Nanobody variants against a bacterial cold-shock protein

The target is a bacterial cold-shock protein: MSKEQGVVKWFNDAKGFGFIQRETGEDVFVHFRAIQGEGYRSLKEGQAVEFVVTTGDKGLQAEEVTKL

The starting nanobody binder, numbered sequentially along its chain: QVQLVESGGGLVQPGGSLRLSCVASGFTSSTYDIVTYGWFRQAPGKEREGLSRITADDDGVTSYSDSVKGRFTISRDNAKNTVYLQMNSLKPEDTAVYYCARIEIRYVRGETSDYWGQGTQVTVSS

In silico complex, binder last:
């Protein structure tokens, strides 16, 4: 599994999810459960991140999301 | 009939503790990808603030705002369809109406169904 870099397109802090703009391909879903670290596990628009894209039954999602 | 019902609020002295409960009923699991329960509060004249959240899956991943980390603990009892917020070391600044929320998320387009309880008052005063 290779890690990608991207930029957070938007993240709804109250609901705990958003989308990451990838360098190539479609935007990928990110949930707060996938964010590494402690605290509120939140992201902000424009945040550079590193992540793994996985394919589930219902679409692509980001995992192992780390702020850069 | 889907609903969330909060209970456990009340008047407490500074430094005290309260345990809030949120009972969820009538929900089905057939159409969402991720479900998260959260606790929010709203004090007079302020915007609603997210405090803590927990995923409804077997992992039960939690998250806490800086304002409550170390003092509040979110937990679930799946057999009772209940989410709890244990609040310790309460301060006057914690005075607010506390709301339970259930947020059902679908990966496609990030569509959500949001459900809110009616709230329970917590007052911290000597």
């Amino acid at each position: 599994m290779s890690k990608e870099q991207g930029v957070v397109k938007w993240f709804n802090d109250a609901k705990g999810f958003g989308f990451i703009q990838r360098e190539t391909g479609e935007d990928v879903f990110v949930h707060f459960r996938a964010i590494q670290g402690e605290g509120y596990r939140s992201l902000k628009e424009g945040q550079a991140v590193e992540f793994v894209v996985t394919t589930g039954d219902k679409g692509l999602q980001a995992e192992e999301v780390t702020k850069l | 009939q889907v609903q969330l019902v909060e209970s456990g609020g009340g008047l407490v002295q500074p430094g005290g503790s309260l345990r809030l409960s949120c009972v969820a009923s009538g929900f089905t699991s057939s159409t969402y990808d991720i479900v998260t329960y959260g606790w929010f509060r709203q004090a007079p004249g302020k915007e609603r603030e997210g405090l803590s959240r927990i995923t409804a899956d077997d992992d039960g991943v939690t998250s806490y705002s800086d304002s409550v980390k170390g003092r509040f603990t979110i937990s679930r009892d799946n057999a009772k369809n209940t989410v709890y917020l244990q609040m310790n070391s309460l301060k006057p600044e914690d005075t607010a109406v506390y709301y339970c929320a259930r947020i059902e998320i679908r990966y496609v387009r990030g569509e959500t169904s949001d459900y809110w309880g009616q709230g329970t008052q917590v007052t911290v005063s000597s």

Every structure and binding outcome here is a computed prediction, not a measurement.

1. Ile105Val shortens a binder CDR3 residue that rests on the target's Phe17 and Phe29. The variant scores level with the starting design, which remains the baseline. Valine reaches both rings, which probably explains the tolerance.

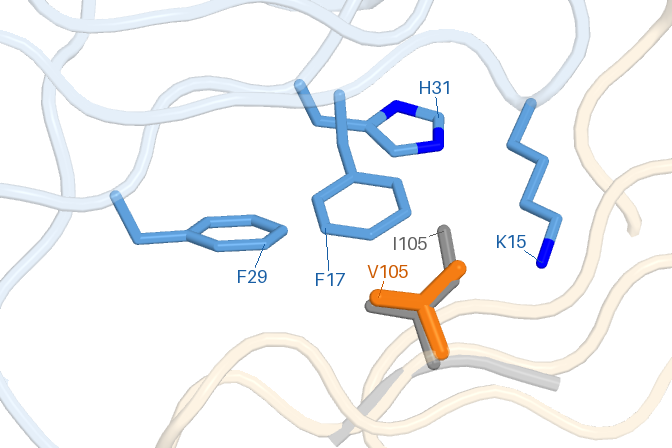
Ile105Val, with the old side chain gray, the new one orange, and target residues, including Phe17 and Phe29, blue. In every panel, a dashed line is a polar contact in that particular model; the text goes by what most predictions agree on, which may be fewer bonds.

2. Tyr107Trp enlarges a CDR3 ring lying against target Phe29, Lys58 and Gln61. It ties with the baseline and is not kept. Tryptophan retains those contacts and adds a hydrogen bond to the target's Lys58 backbone, without evident benefit.

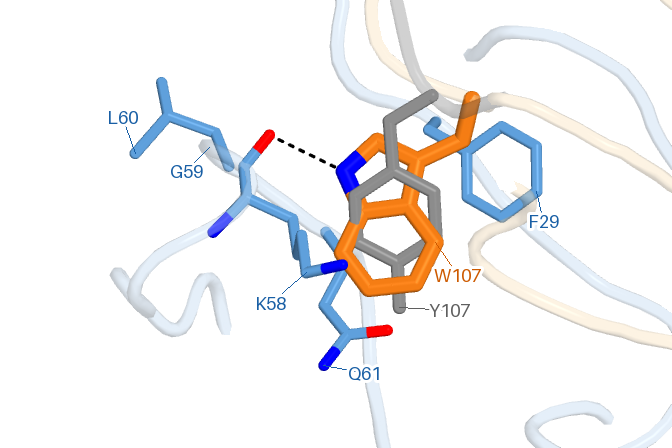
Tyr107Trp with target Phe29, Lys58 and Gln61.

3. Asp57Gly and Thr62Gly alter CDR2, where the aspartate forms a salt bridge with target Arg33 and the threonine grazes target Phe32 and Arg41. The pair scores below the baseline. Binder Arg53 gains a salt bridge to target Asp13, but binder positions 57 and 59 both lose theirs to Arg33. That loss, or a floppier loop, may be responsible.

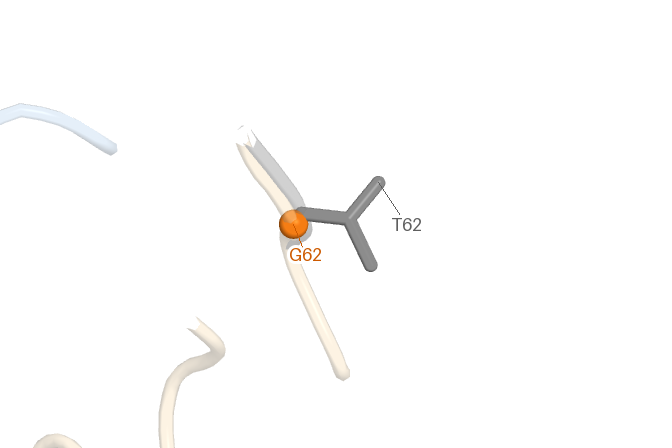
Thr62Gly, with no target residue near enough to draw.

4. Thr36Leu and Arg53Phe replace two neighbours of target Phe32. The CDR1 threonine hydrogen-bonds to target His31, and the CDR2 arginine to the target backbone at Asp13, Tyr40 and Arg41. This trial scores far below the baseline. No reliable binding geometry emerges, plausibly because neither new side chain can supply those bonds.

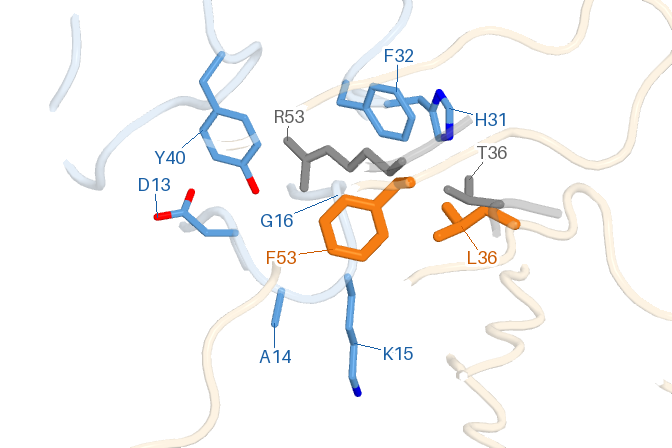
Thr36Leu and Arg53Phe with target Asp13, His31, Phe32 and Tyr40.

5. Asp33Ser replaces a CDR1 residue salt-bridged to target Lys58. The score is essentially unchanged, and the baseline stays. Serine only brushes the lysine, suggesting that this bridge contributes little.

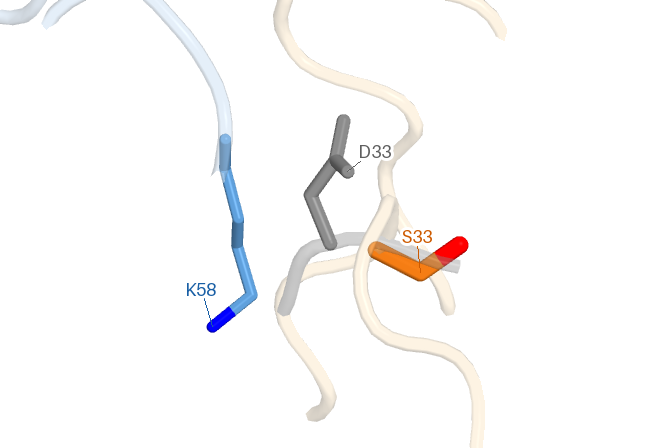
Asp33Ser with target Lys58.

6. Thr36Asp changes the residue contacting target His31 and Phe32, while Arg109Thr changes a CDR3 residue skimming target Phe19. Together they score above the baseline, and both are carried forward. The contacts stay the same and do not explain the gain. Aspartate may be a better hydrogen-bond partner for the histidine, or a more negative binder may suit the target's nearby basic residues.

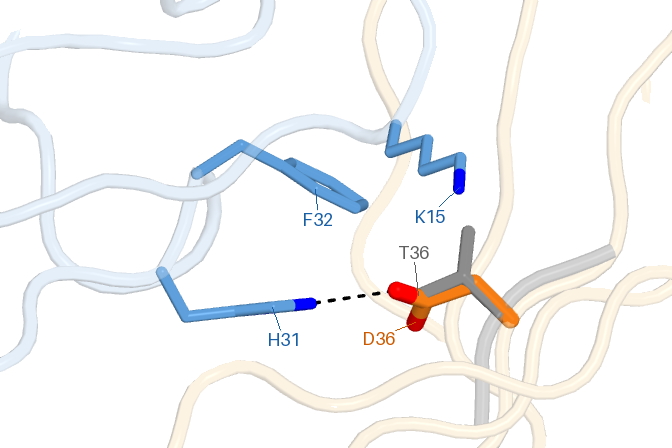
Thr36Asp with target Lys15, His31 and Phe32.

7. Asp33Asn neutralizes the partner of target Lys58, and Arg53Lys replaces a residue touching target Asp13, Phe32, Tyr40 and Arg41. The result scores above the baseline and takes its place. Binder Asn33 has no stable contact, while Lys53 keeps the bond to the target's Asp13 backbone and lies against its Lys15, Gly16 and Phe32. Several framework contacts with target Tyr40 disappear. Lysine may fit this site better, though neither mutation is tested alone.

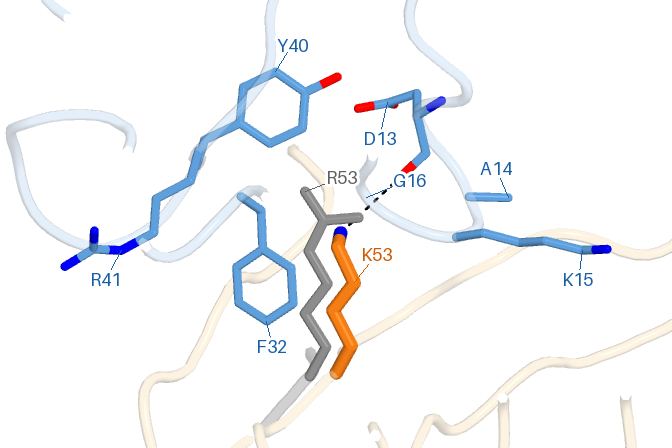
Arg53Lys with target Asp13, Lys15, Gly16, Phe32 and Tyr40.

8. Thr55Ile enlarges a CDR2 residue touching target Phe32 and Arg33, and Asp57Asn removes a charge paired with that arginine. The variant scores below the baseline. Isoleucine contacts target His31 and Arg33, while asparagine finds no lasting partner. The missing salt bridge is a likely cost, although the added bulk may also matter.

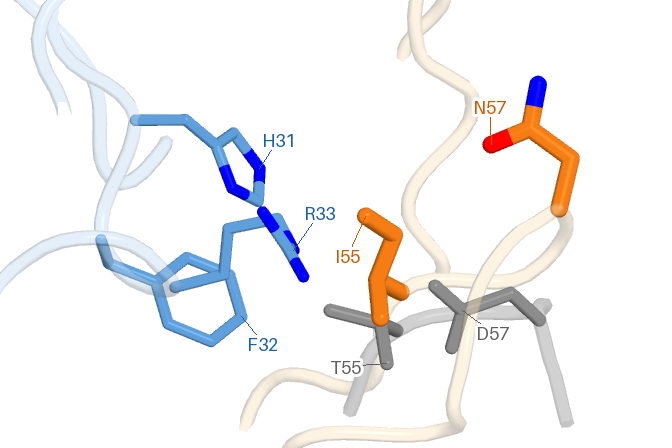
Thr55Ile and Asp57Asn with target His31, Phe32 and Arg33.

9. Asp36Met replaces the hydrogen-bond partner of target His31, and Asp114Trp the CDR3 salt-bridge partner of target Lys15. The score falls far below the baseline. The binder cannot be placed with confidence, so its new contacts are unknown. Trading two matched polar groups for larger hydrophobic ones is a plausible cause.

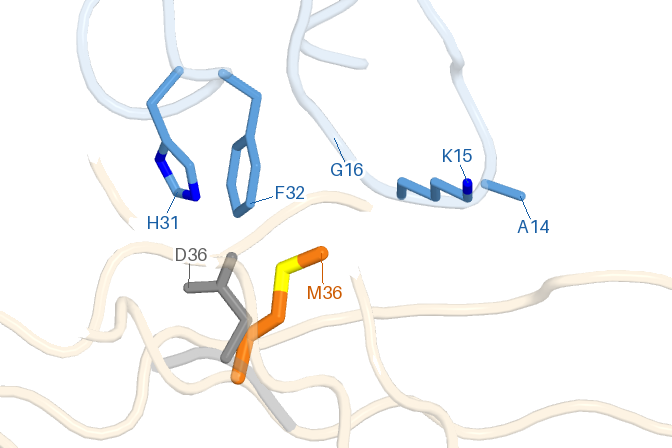
Asp36Met with target Lys15, His31 and Phe32.

10. Thr55Val swaps a hydroxyl for a methyl beside target Phe32 and Arg33. This single mutation scores below the baseline. Valine keeps both neighbours and adds target His31, but binder Asp59 loses its salt bridge to Arg33. Since the two side chains are similar in shape, the hydroxyl may help arrange CDR2, which would also fit trial 8.

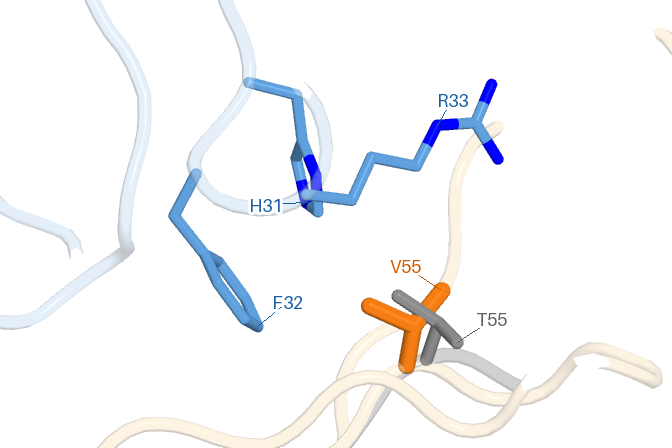
Thr55Val with target His31, Phe32 and Arg33.

11. Ile103Leu and Ile105Val reshape CDR3, where the first isoleucine meets target Lys15 and the second target Phe17 and Phe29. The combination scores far below the baseline. Valine still reaches both rings, but leucine makes only glancing contact with target Ala14 and Lys15. Ile105Val alone is neutral in trial 1, on an earlier baseline, so poorer packing at 103 is the likelier cause.

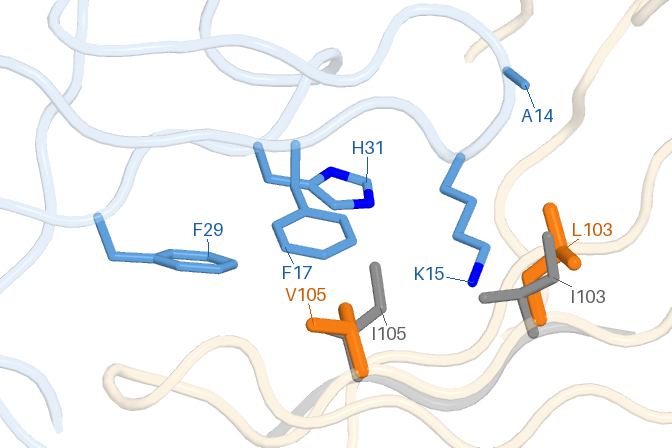
Ile103Leu and Ile105Val with target Lys15, Phe17 and Phe29.

12. Tyr107Pro replaces a residue that now touches target Phe29, Lys58 and Gly59 and hydrogen-bonds to the Lys58 backbone. It scores above the baseline and is carried forward. Proline still sits against target Phe29 and Lys58, without the hydrogen bond. Its constrained backbone may hold CDR3 in a suitable shape despite the reduced contact.

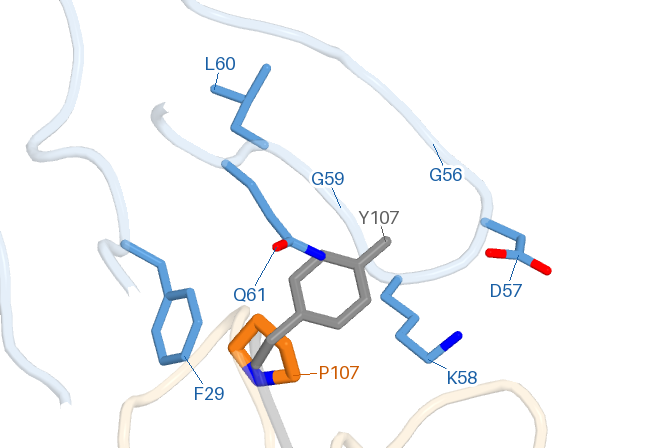
Tyr107Pro with target Phe29, Lys58 and Gly59.

13. Ile105Phe and Val108Tyr put rings into CDR3, where the isoleucine rests on target Phe17 and Phe29 and the valine scarcely reaches target Phe19 and Lys58. This pair scores far below the baseline. Phenylalanine adds contacts with target Lys15 and His31, and tyrosine meets target Gly59 and Leu60. The extra bulk may crowd an already filled surface.

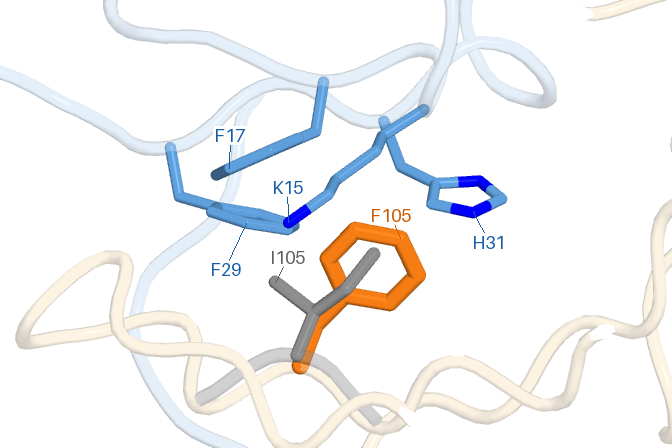
Ile105Phe with target Lys15, Phe17, Phe29 and His31.

14. Ile34Leu alters a CDR1 residue nestled against target Phe29, His31 and Lys58, while Val108Ala trims the valine grazing target Phe19 and Lys58. The variant scores about even with the baseline and is set aside. Both positions keep their contacts, suggesting some latitude in side-chain shape.

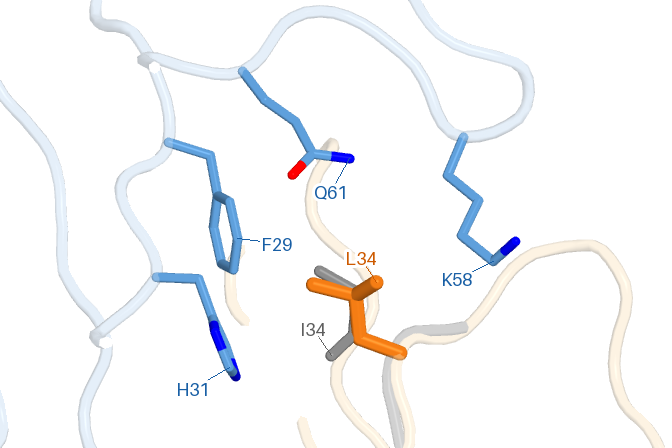
Ile34Leu with target Phe29, His31 and Lys58.

15. Lys53Glu reverses the charge of the residue bonded to the target's Asp13 backbone, and Gly110Thr replaces a CDR3 glycine lightly touching target Phe17 and Phe19. The score lands far below the baseline. Glutamate bonds to the target's Gly16 backbone instead, and threonine presses against target Trp10, Phe17 and Phe19. Repulsion from target Asp13 or strain from losing glycine could be to blame.

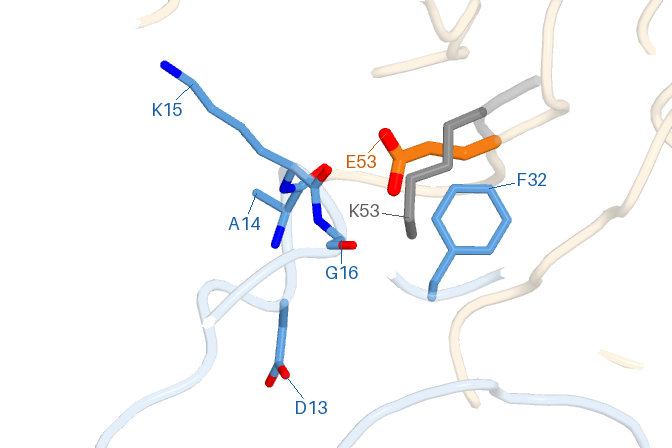
Lys53Glu with target Asp13, Gly16 and Phe32.

16. Lys53Arg restores the starting residue where lysine contacts target Asp13, Lys15, Gly16 and Phe32, and Pro107Arg replaces the proline on target Phe29 and Lys58. Together they score far below the baseline. Binder Arg53 regains bonds to the target backbone at Tyr40 and Arg41, and Arg107 hydrogen-bonds to target Gln61. These bonds apparently cannot offset the costs, which may include a looser CDR3.

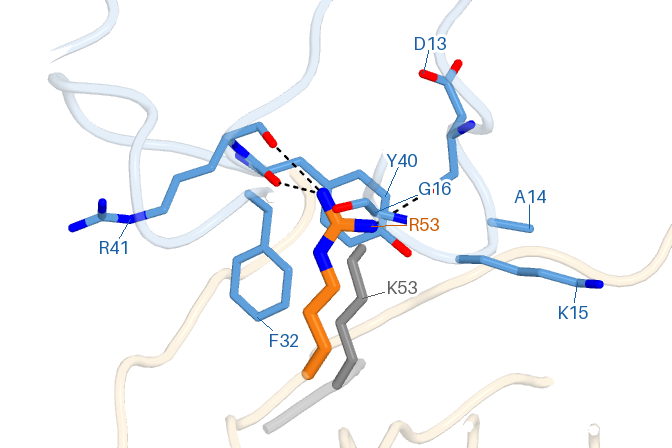
Lys53Arg with target Asp13, Phe32, Tyr40 and Arg41.

17. Asp36Thr reverts the partner of target His31, while Pro107Arg again replaces the proline on target Phe29 and Lys58. This trial also scores far below the baseline. Threonine keeps the bond to the histidine, and arginine retains proline's neighbours while bonding to target Gln61. Pro107Arg, shared with trial 16, is the natural suspect, but it is never isolated.

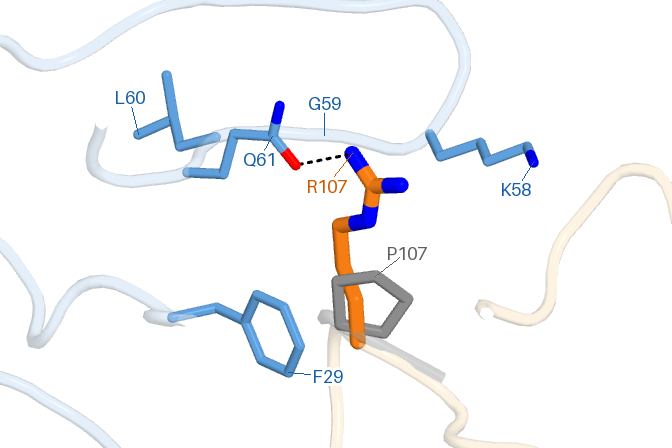
Pro107Arg with target Phe29, Lys58 and Gln61.

18. Ile34His changes the residue against target Phe29, His31 and Lys58, and Lys53Asn shortens the one bonded to the target's Asp13 backbone. The pair scores on a par with the baseline, which stands. Histidine keeps its neighbours and adds a hydrogen bond to target Gln61, while asparagine bonds to the target's Ala14 backbone and touches its Phe32. A neutral donor may suffice at 53, unless the two mutations offset each other.

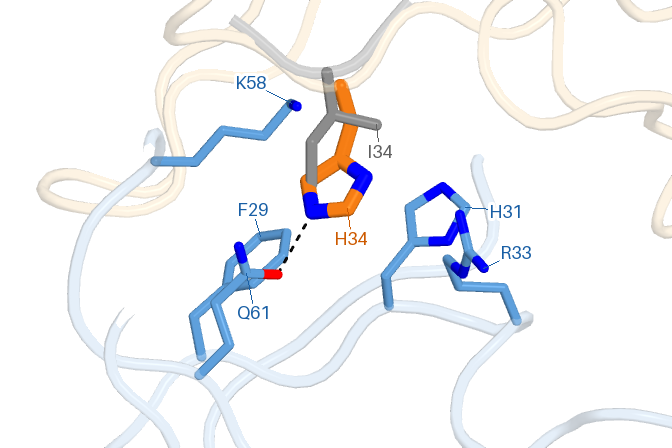
Ile34His with target Phe29, His31, Lys58 and Gln61.

The best design comes from trial 12, carries Asp33Asn, Thr36Asp, Arg53Lys, Tyr107Pro and Arg109Thr, and scores far above the start: QVQLVESGGGLVQPGGSLRLSCVASGFTSSTYNIVDYGWFRQAPGKEREGLSKITADDDGVTSYSDSVKGRFTISRDNAKNTVYLQMNSLKPEDTAVYYCARIEIRPVTGETSDYWGQGTQVTVSS

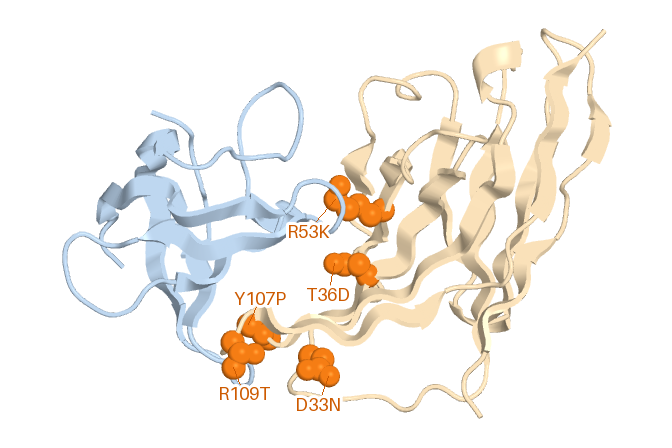
The final complex, with the target pale blue, the binder pale orange, and side chains that differ from the start as orange spheres.

Over the target's aromatic strand residues Phe17 and Phe29, the predictions favor compact hydrophobic side chains: isoleucine or valine at binder position 105 and proline at 107. Binder position 34 is more forgiving, accepting isoleucine, leucine or histidine in the combinations tried.

Around that patch, they favor matched polar partners. Binder Asp57 and Asp59 pair with target Arg33, with threonine preferred at nearby 55, and binder Asp36 hydrogen-bonds to target His31. Binder position 53 suits a donor such as lysine that can reach the target backbone near Asp13. Target Lys15 is held by binder Ile103, Thr112 and Asp114.

The predictions disfavor valine at binder position 55. With less certainty, because these mutations come in pairs, they also argue against hydrophobic replacements at 36, 53 and 114, loss of the acid at 57, glutamate at 53, leucine at 103, phenylalanine at 105 and arginine at 107. Across the series, suitable shape and polarity appear to matter more to predicted binding than additional contacts.